Interviewer: The surface this nanobody covers is a stretch of beta strands and neighboring loops on uL18, a protein of the bacterial large ribosomal subunit.

The target sequence is: MAKSYTREARIRRHKRVRQKISGSGGRPRLCIFRSLNHIYAQVIDDEKGQTLVAASTLDADIKKETKKNKTGEAELVGTMLAKRAAAKKISQVAFDRGGFKYQGRVKALAEAARKGGLKF

The starting binder is: QVQLVESGGGLVQAGGSLRLSCAASGFTDSIEIYNWFRRAPGKEREFVAAISWSRGMTFYTDSVQGRFTISRDHAKNTVSLQMNSLRPEDTAVYYCAADVEVGGKGYMYWGQGTRVTVSA

The predicted pose of the binder on its target:
Amino acid sequence: MAKSYTREARIRRHKRVRQKISGSGGRPRLCIFRSLNHIYAQVIDDEKGQTLVAASTLDADIKKETKKNKTGEAELVGTMLAKRAAAKKISQVAFDRGGFKYQGRVKALAEAARKGGLKF
Amino acid sequence: QVQLVESGGGLVQAGGSLRLSCAASGFTDSIEIYNWFRRAPGKEREFVAAISWSRGMTFYTDSVQGRFTISRDHAKNTVSLQMNSLRPEDTAVYYCAADVEVGGKGYMYWGQGTRVTVSA
């Protein structure tokens, strides 16, 4: 994998997806980002530029769980995100997969968030 | 092959502010996630904040939300942590860290740390 090209291509994909998807009018944006070792999710009010809830594999609550693999960690992140969103009375979001394909850890997070009550 | 150098630590009174900087050098093209961690005396290292390089998405631990701001500067290849409303509990060595992919495997690279002391 060519390091320079891969980073630049990832930047372009992320910019294009964000421009196409925005959270508005009480349906904030669920944004996913992942690295090789971690996955991050946050619910953003784009009109205010404000993160309403967030979760990641770096959270202490998630780090303390017994983890089997990266997909299982992504499920925990999705579950925690949904729990935190519910605590703030957020139920409907616009999904922004951050330029990543809907598979693997991204899919695992999203499906766990849906199971936890987020609608998208 | 990635070097991270923190600066900006020091002694500050409670309620004060400090800005930490992390300069990244070497083969940084594969780095998409930069982090700040901290370690208080006698405690384990804990997550503080993260930022995605390409999209500028930010994540914070609960205890610093609203007080700390992580940012990046593409031109200088730096990540910063603006710390406002500092409390004695924020006293720690602060580390910059990068999530790096090498040969399809993920690694976390760490800086040497910069000490922050918040006096009552």

How should we read what follows?

Designer: All structures and outcomes are computed, and none has been measured in an experiment. Numbering runs sequentially along each chain, with no antibody scheme.

Interviewer: The first step is G106H in the binder's CDR3, where the backbone of Gly106 hydrogen-bonds to target Asn37. What happens?

Designer: It ranks lower, and the binder can no longer be placed reliably. A histidine ring may fit poorly beside this target loop. Glycine stays.

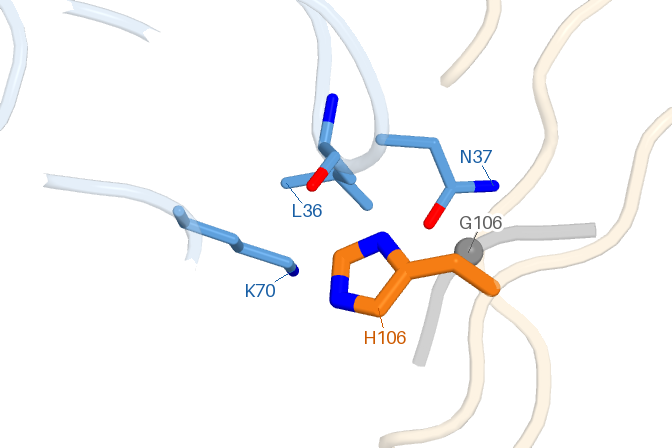
G106H is shown with the old residue in gray, the new one in orange, and target Leu36, Asn37 and Lys70 in blue. Dashes in these pictures mark polar contacts in a single prediction; the text goes by what most predictions agree on, which may be fewer bonds.

Interviewer: What about F27Y in CDR1? Phe27 has no consistent contact with the target.

Designer: The prediction is about level. Tyrosine only grazes target Lys3, so its hydroxyl seems to add little, and it isn't kept.

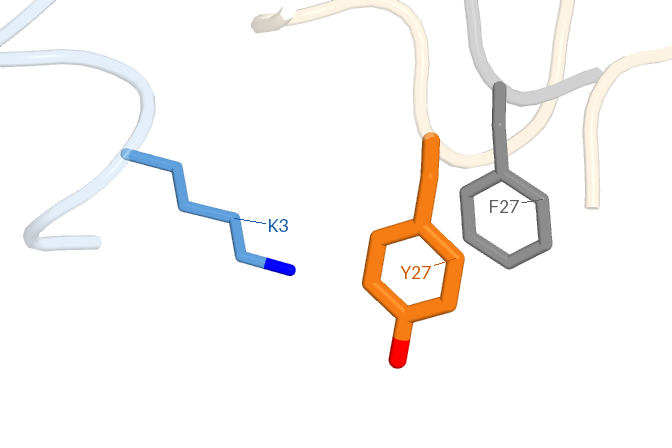
F27Y is shown near target Lys3.

Interviewer: In CDR2, Phe59 rests against target Tyr40, Ala41, Gln42 and Ala54. How does F59W fare?

Designer: It is computed to be unfavorable, with no dependable binding arrangement. The double ring may be too bulky for this patch.

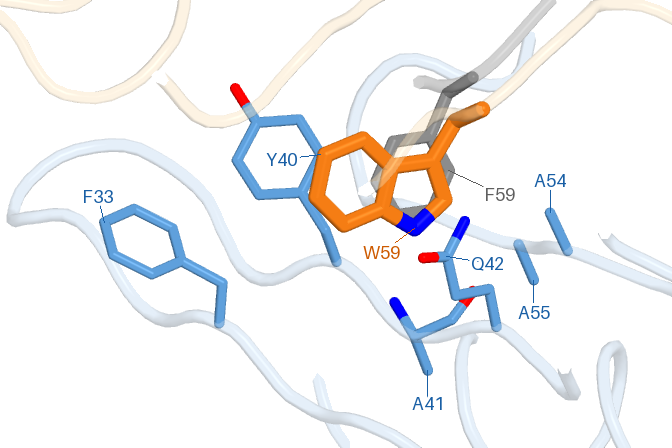
F59W is shown with target Phe33, Tyr40, Gln42 and Ala54.

Interviewer: And F59Y, replacing that same phenylalanine?

Designer: Predicted affinity is higher, making this the best design so far. Tyr59 lies against target Phe33, Tyr40, Gln42, Ala54, Ala55 and Ser56, and hydrogen-bonds to target Asp59 and the backbone of Ala55 and Ser56. The hydroxyl probably adds polar anchoring while the ring goes on packing. The binder also shifts: its Ile33 gains target Ser35, while its Asp29 leaves target Lys3, its Trp53 leaves target Arg7, and its Glu32 loses a salt bridge to target Arg10.

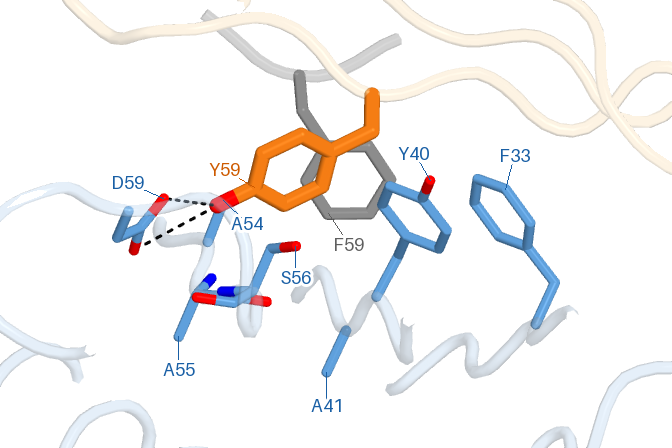
F59Y is shown with target Phe33, Tyr40, Ala55, Ser56 and Asp59.

Interviewer: Ile33 in CDR1 now touches target Phe33, Ser35 and Tyr40. What does I33V do?

Designer: It comes out ahead in the prediction and is carried forward. Valine touches the same three residues, so the contacts don't explain the gain. Perhaps the shorter side chain sits more easily against the two rings.

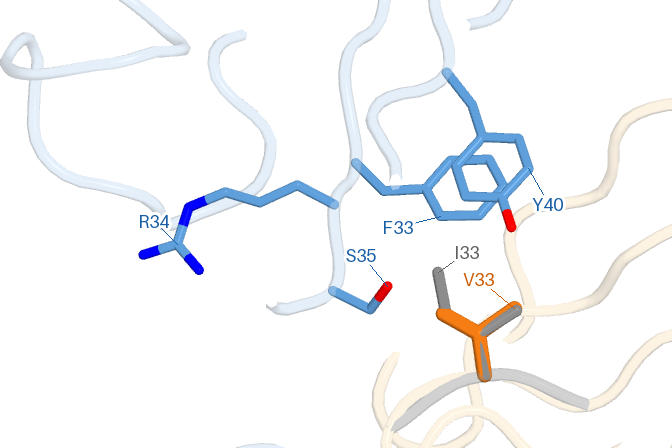
I33V is shown with target Phe33, Ser35 and Tyr40, the old binder laid onto the new pose.

Interviewer: Next is Y59V, at the tyrosine that packs across the target's strands and bonds to its Ala55, Ser56 and Asp59.

Designer: Predicted affinity is far lower. Valine reaches only target Phe33 and Tyr40, and the lost packing and hydrogen bonds likely account for the drop.

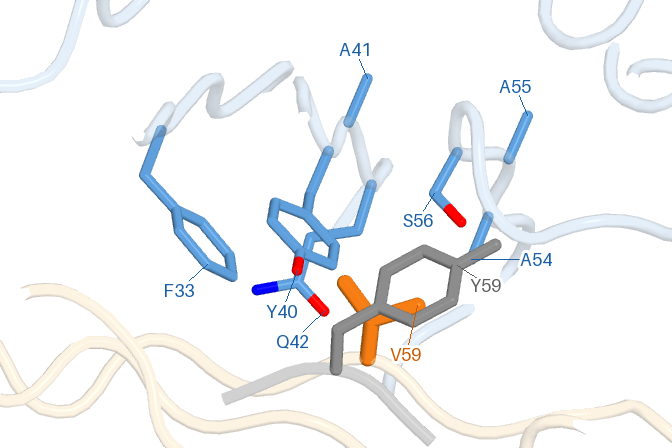
Y59V is shown with target Phe33, Tyr40, Ala55 and Ser56.

Interviewer: Met57 in CDR2 leans on target Phe33. What about M57R?

Designer: That ranks far lower, and the binder's placement becomes uncertain. A large, charged side chain may be hard to accommodate in this mostly nonpolar spot.

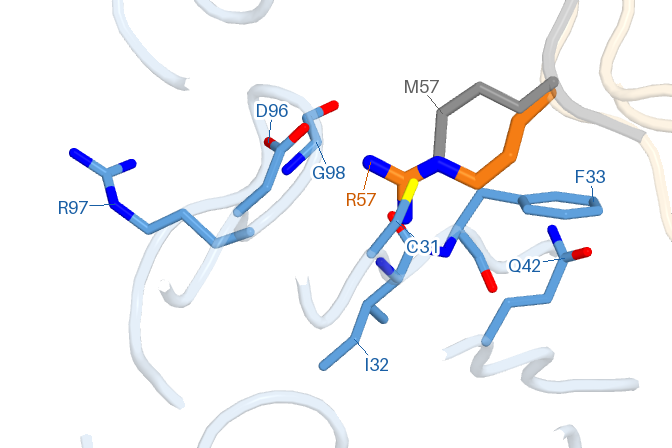
M57R is shown with target Cys31, Phe33 and Asp96, the variant laid onto the earlier design's pose.

Interviewer: And M57V, at the same contact with target Phe33?

Designer: The ranking hardly moves. Valine still meets that ring, although binder Tyr59 loses touch with target Gln42. Methionine's length appears dispensable, but the change isn't adopted.

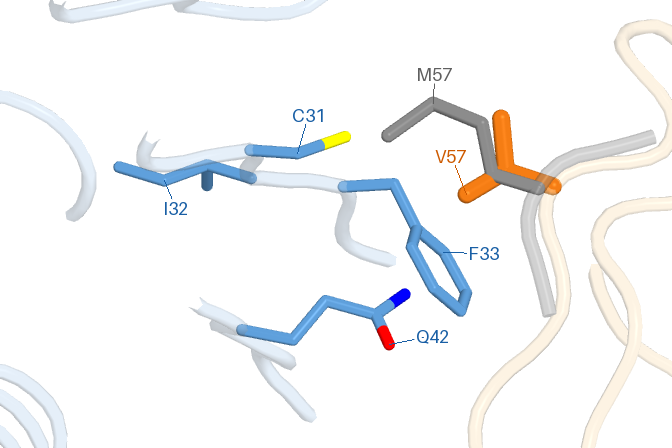
M57V is shown with target Cys31, Phe33 and Gln42.

Interviewer: M57N puts an amide where methionine meets that ring.

Designer: This is also computed to be about neutral. Asparagine keeps the contact with target Phe33, suggesting that polarity is tolerated and that arginine's trouble is charge or size. Met57 remains.

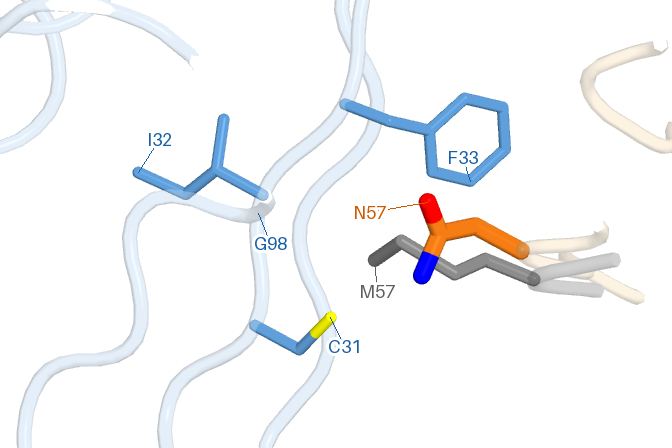
M57N is shown with target Cys31, Phe33 and Gly98.

Interviewer: Ser30 in CDR1 makes no lasting target contact. How does S30G come out?

Designer: It ranks higher and joins the best design so far. Glycine makes no lasting contact either, so the interface offers no explanation. Its backbone freedom might help CDR1 settle.

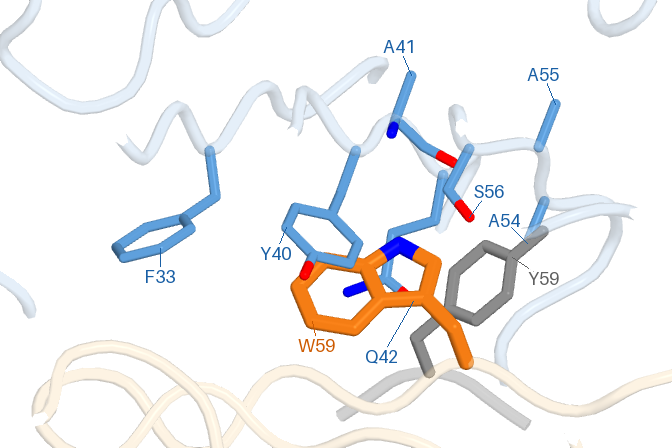
Y59W is shown with target Phe33, Tyr40, Ala55 and Ser56.

Interviewer: Just before S30G in the order of steps comes Y59W, made while the binder still has Ser30. It replaces the tyrosine bonded to target Ala55, Ser56 and Asp59. How does that compare?

Designer: It falls far behind in the prediction, with no reliable placement. Tryptophan is larger and lacks the hydroxyl, so an aromatic ring alone seems insufficient. S30G is therefore made on the design with Tyr59 and Val33, and those three changes go forward.

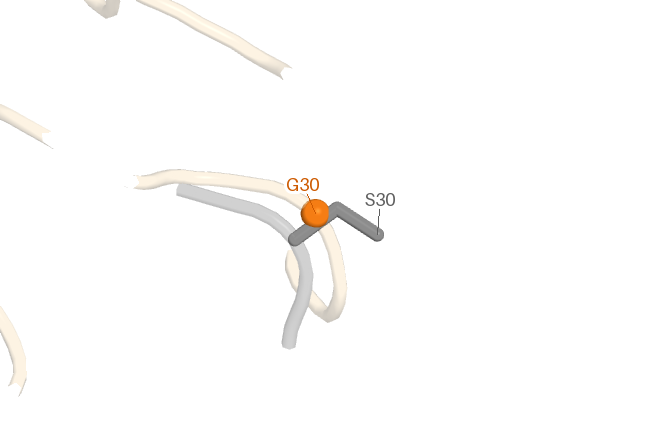
S30G is shown with no target residue close enough to draw.

Interviewer: Binder Gly106 now only brushes target Leu36 and Asn37. What does G106R do?

Designer: Predicted affinity is about the same, so glycine stays. Arginine packs against target Leu36 and bonds to its backbone, but binder Glu32 loses its own bond there and its contact with target Ser35. Binder Val33 picks up that serine, while binder Asp99 gains target Leu36 and moves its hydrogen bond to the backbone of target Asn37. The gains and losses plausibly cancel. Since arginine fits, histidine's problem is unlikely to be size alone.

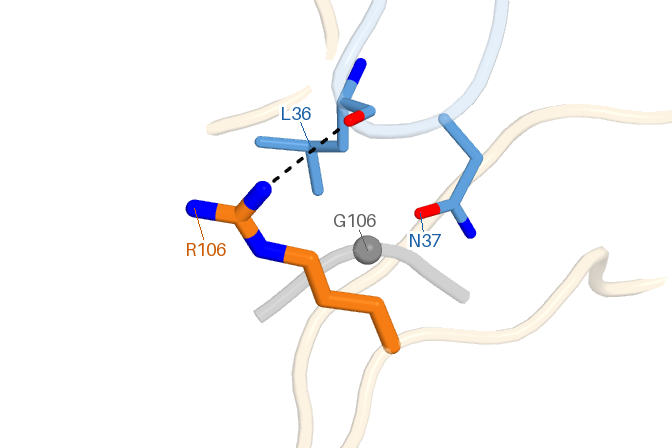
G106R is shown with target Leu36 and Asn37.

Interviewer: Next door, Lys105 skims target Leu36. What about K105T?

Designer: It ranks about level and isn't kept. Threonine skims the same leucine, so the charge seems to matter little here.

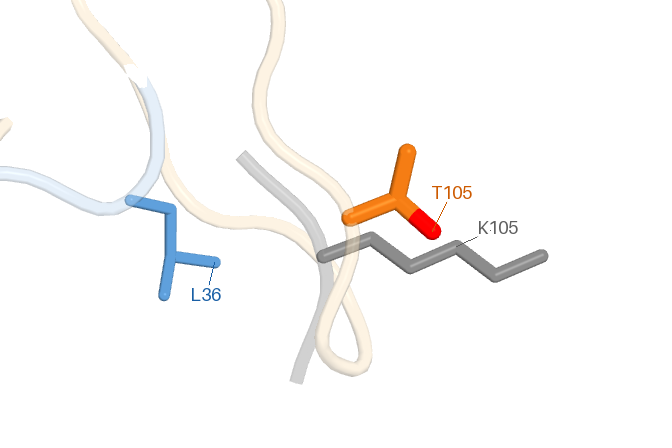
K105T is shown beside target Leu36.

Interviewer: Y59G removes the side chain that spans the target from Phe33 and Tyr40 to Asp59.

Designer: That is computed to be strongly unfavorable. Glycine scarcely reaches target Phe33 and Gln42. Binder Asp99 also lets go of target Asn37, which bonds to the backbone of binder Gly106 instead. Losing both ring and hydroxyl probably removes the main anchor.

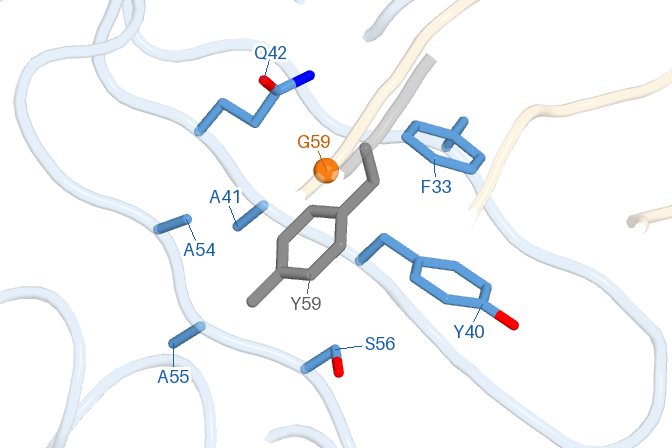
Y59G is shown with target Phe33, Tyr40, Gln42 and Ser56.

Interviewer: Tyr107 in CDR3 has a glancing contact with target Asn37. How does Y107V fare?

Designer: It is computed to be favorable and is carried forward. Valine's contact is just as faint, leaving the gain unexplained. A smaller, branched residue may suit the shape of CDR3.

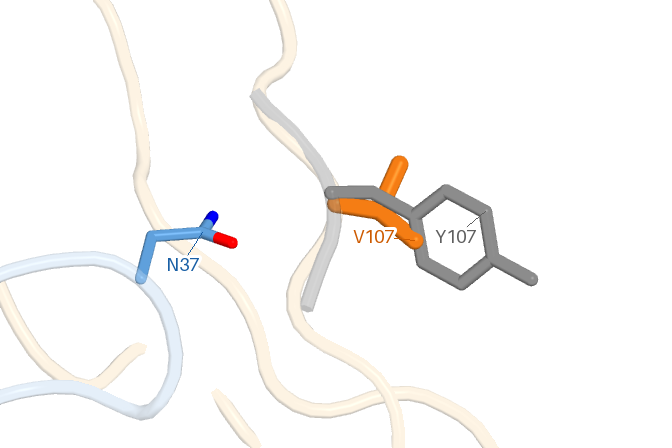
Y107V is shown beside target Asn37.

Interviewer: And G104S, where the binder's glycine lightly touches target Leu36?

Designer: The prediction is essentially unchanged. Serine touches that leucine just as lightly and apparently adds nothing, so Gly104 stays.

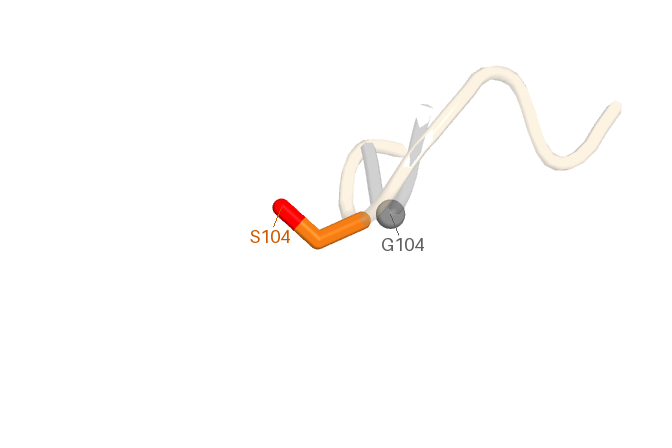
G104S is shown with the old binder laid onto the new pose and no target residue close enough to draw.

Interviewer: Glu32 in CDR1 sits against target Ser35 and hydrogen-bonds to the backbone of target Leu36. What about E32I?

Designer: It comes out behind in the prediction. Isoleucine holds no steady contact, probably because a hydrocarbon side chain cannot accept the hydrogen bond this loop offers.

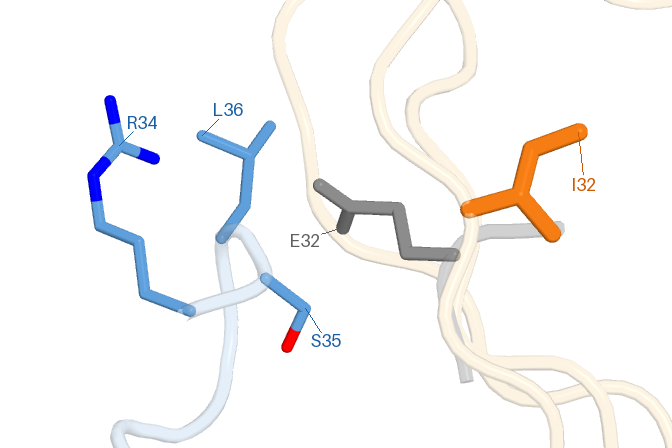
E32I is shown with target Arg34, Ser35 and Leu36.

Interviewer: Met108 in CDR3 just reaches target Asn37 and His38. What does M108G do?

Designer: Predicted affinity is much lower. Glycine has no stable target contact, though binder Val33 gains one with target Ser35. Such small differences don't explain the drop. Methionine may support the loop from within, or glycine may leave it too flexible.

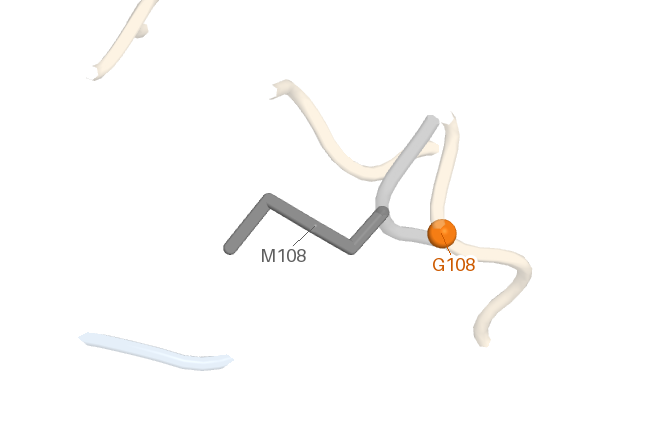
M108G is shown with the old binder laid onto the new pose and no target residue close enough to draw.

Interviewer: Y59T puts a short, hydroxyl-bearing side chain in place of the tyrosine bonded to target Ala55, Ser56 and Asp59.

Designer: It ranks far lower. Threonine touches only target Phe33 and Tyr40, its hydroxyl presumably falling short of tyrosine's partners. New contacts elsewhere don't compensate: binder Asp62 forms a salt bridge with target Lys88, binder Gln65 meets target Thr51, and the backbone of binder Gly106 bonds to target Asn37.

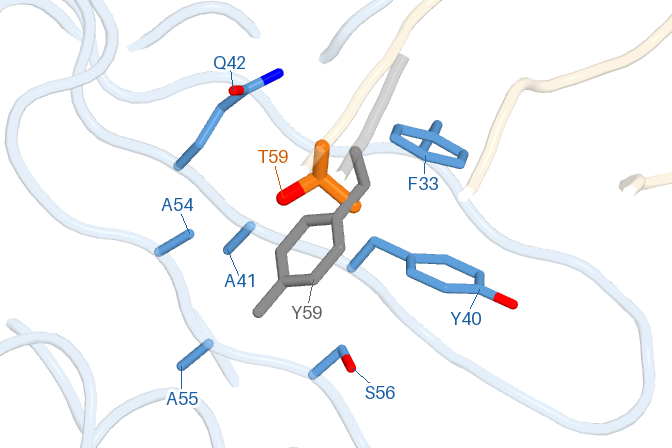
Y59T is shown with target Phe33, Tyr40, Ala55 and Ser56.

Interviewer: Which design is best overall?

Designer: The one carrying S30G, I33V, F59Y and Y107V. It ranks far higher than the start, and its interface is predicted with confidence.

Its sequence is: QVQLVESGGGLVQAGGSLRLSCAASGFTDGIEVYNWFRRAPGKEREFVAAISWSRGMTYYTDSVQGRFTISRDHAKNTVSLQMNSLRPEDTAVYYCAADVEVGGKGVMYWGQGTRVTVSA

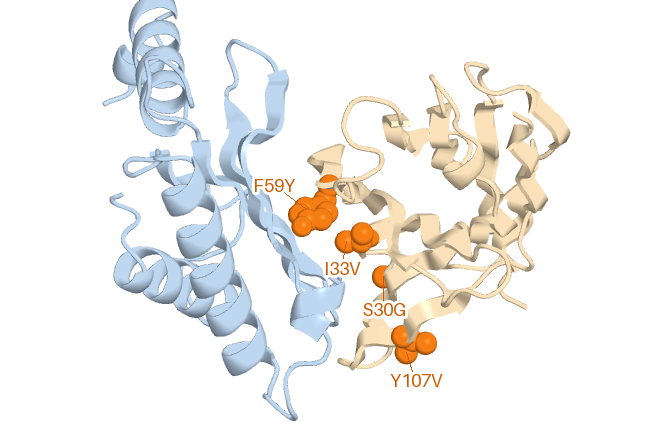
The final complex is shown with the target in pale blue, the binder in pale orange and the changed side chains as orange spheres.

Interviewer: So what does this target want from a binder?

Designer: Above all, the predictions favor tyrosine at binder position 59, with its ring on the strands and its hydroxyl within reach of target Asp59 and the backbone of Ala55 and Ser56. They prefer valine to isoleucine at binder position 33, against target Phe33 and Tyr40, and an uncharged side chain at 57, where methionine, valine and asparagine rank alike.

Around the target's Ser35, Leu36 and Asn37, the modeled interface uses hydrogen bonds from binder Glu32 and Asp99, though only Glu32 is tested by a change. Binder Phe37 and Phe47, also untested, cover target Leu58. Away from the main contacts, the predictions favor the binder's Gly30, Val107 and Met108, possibly for loop shape.

The changes they argue against in the binder are tryptophan or small residues at 59, arginine at 57, isoleucine at 32, histidine at 106 and glycine at 108.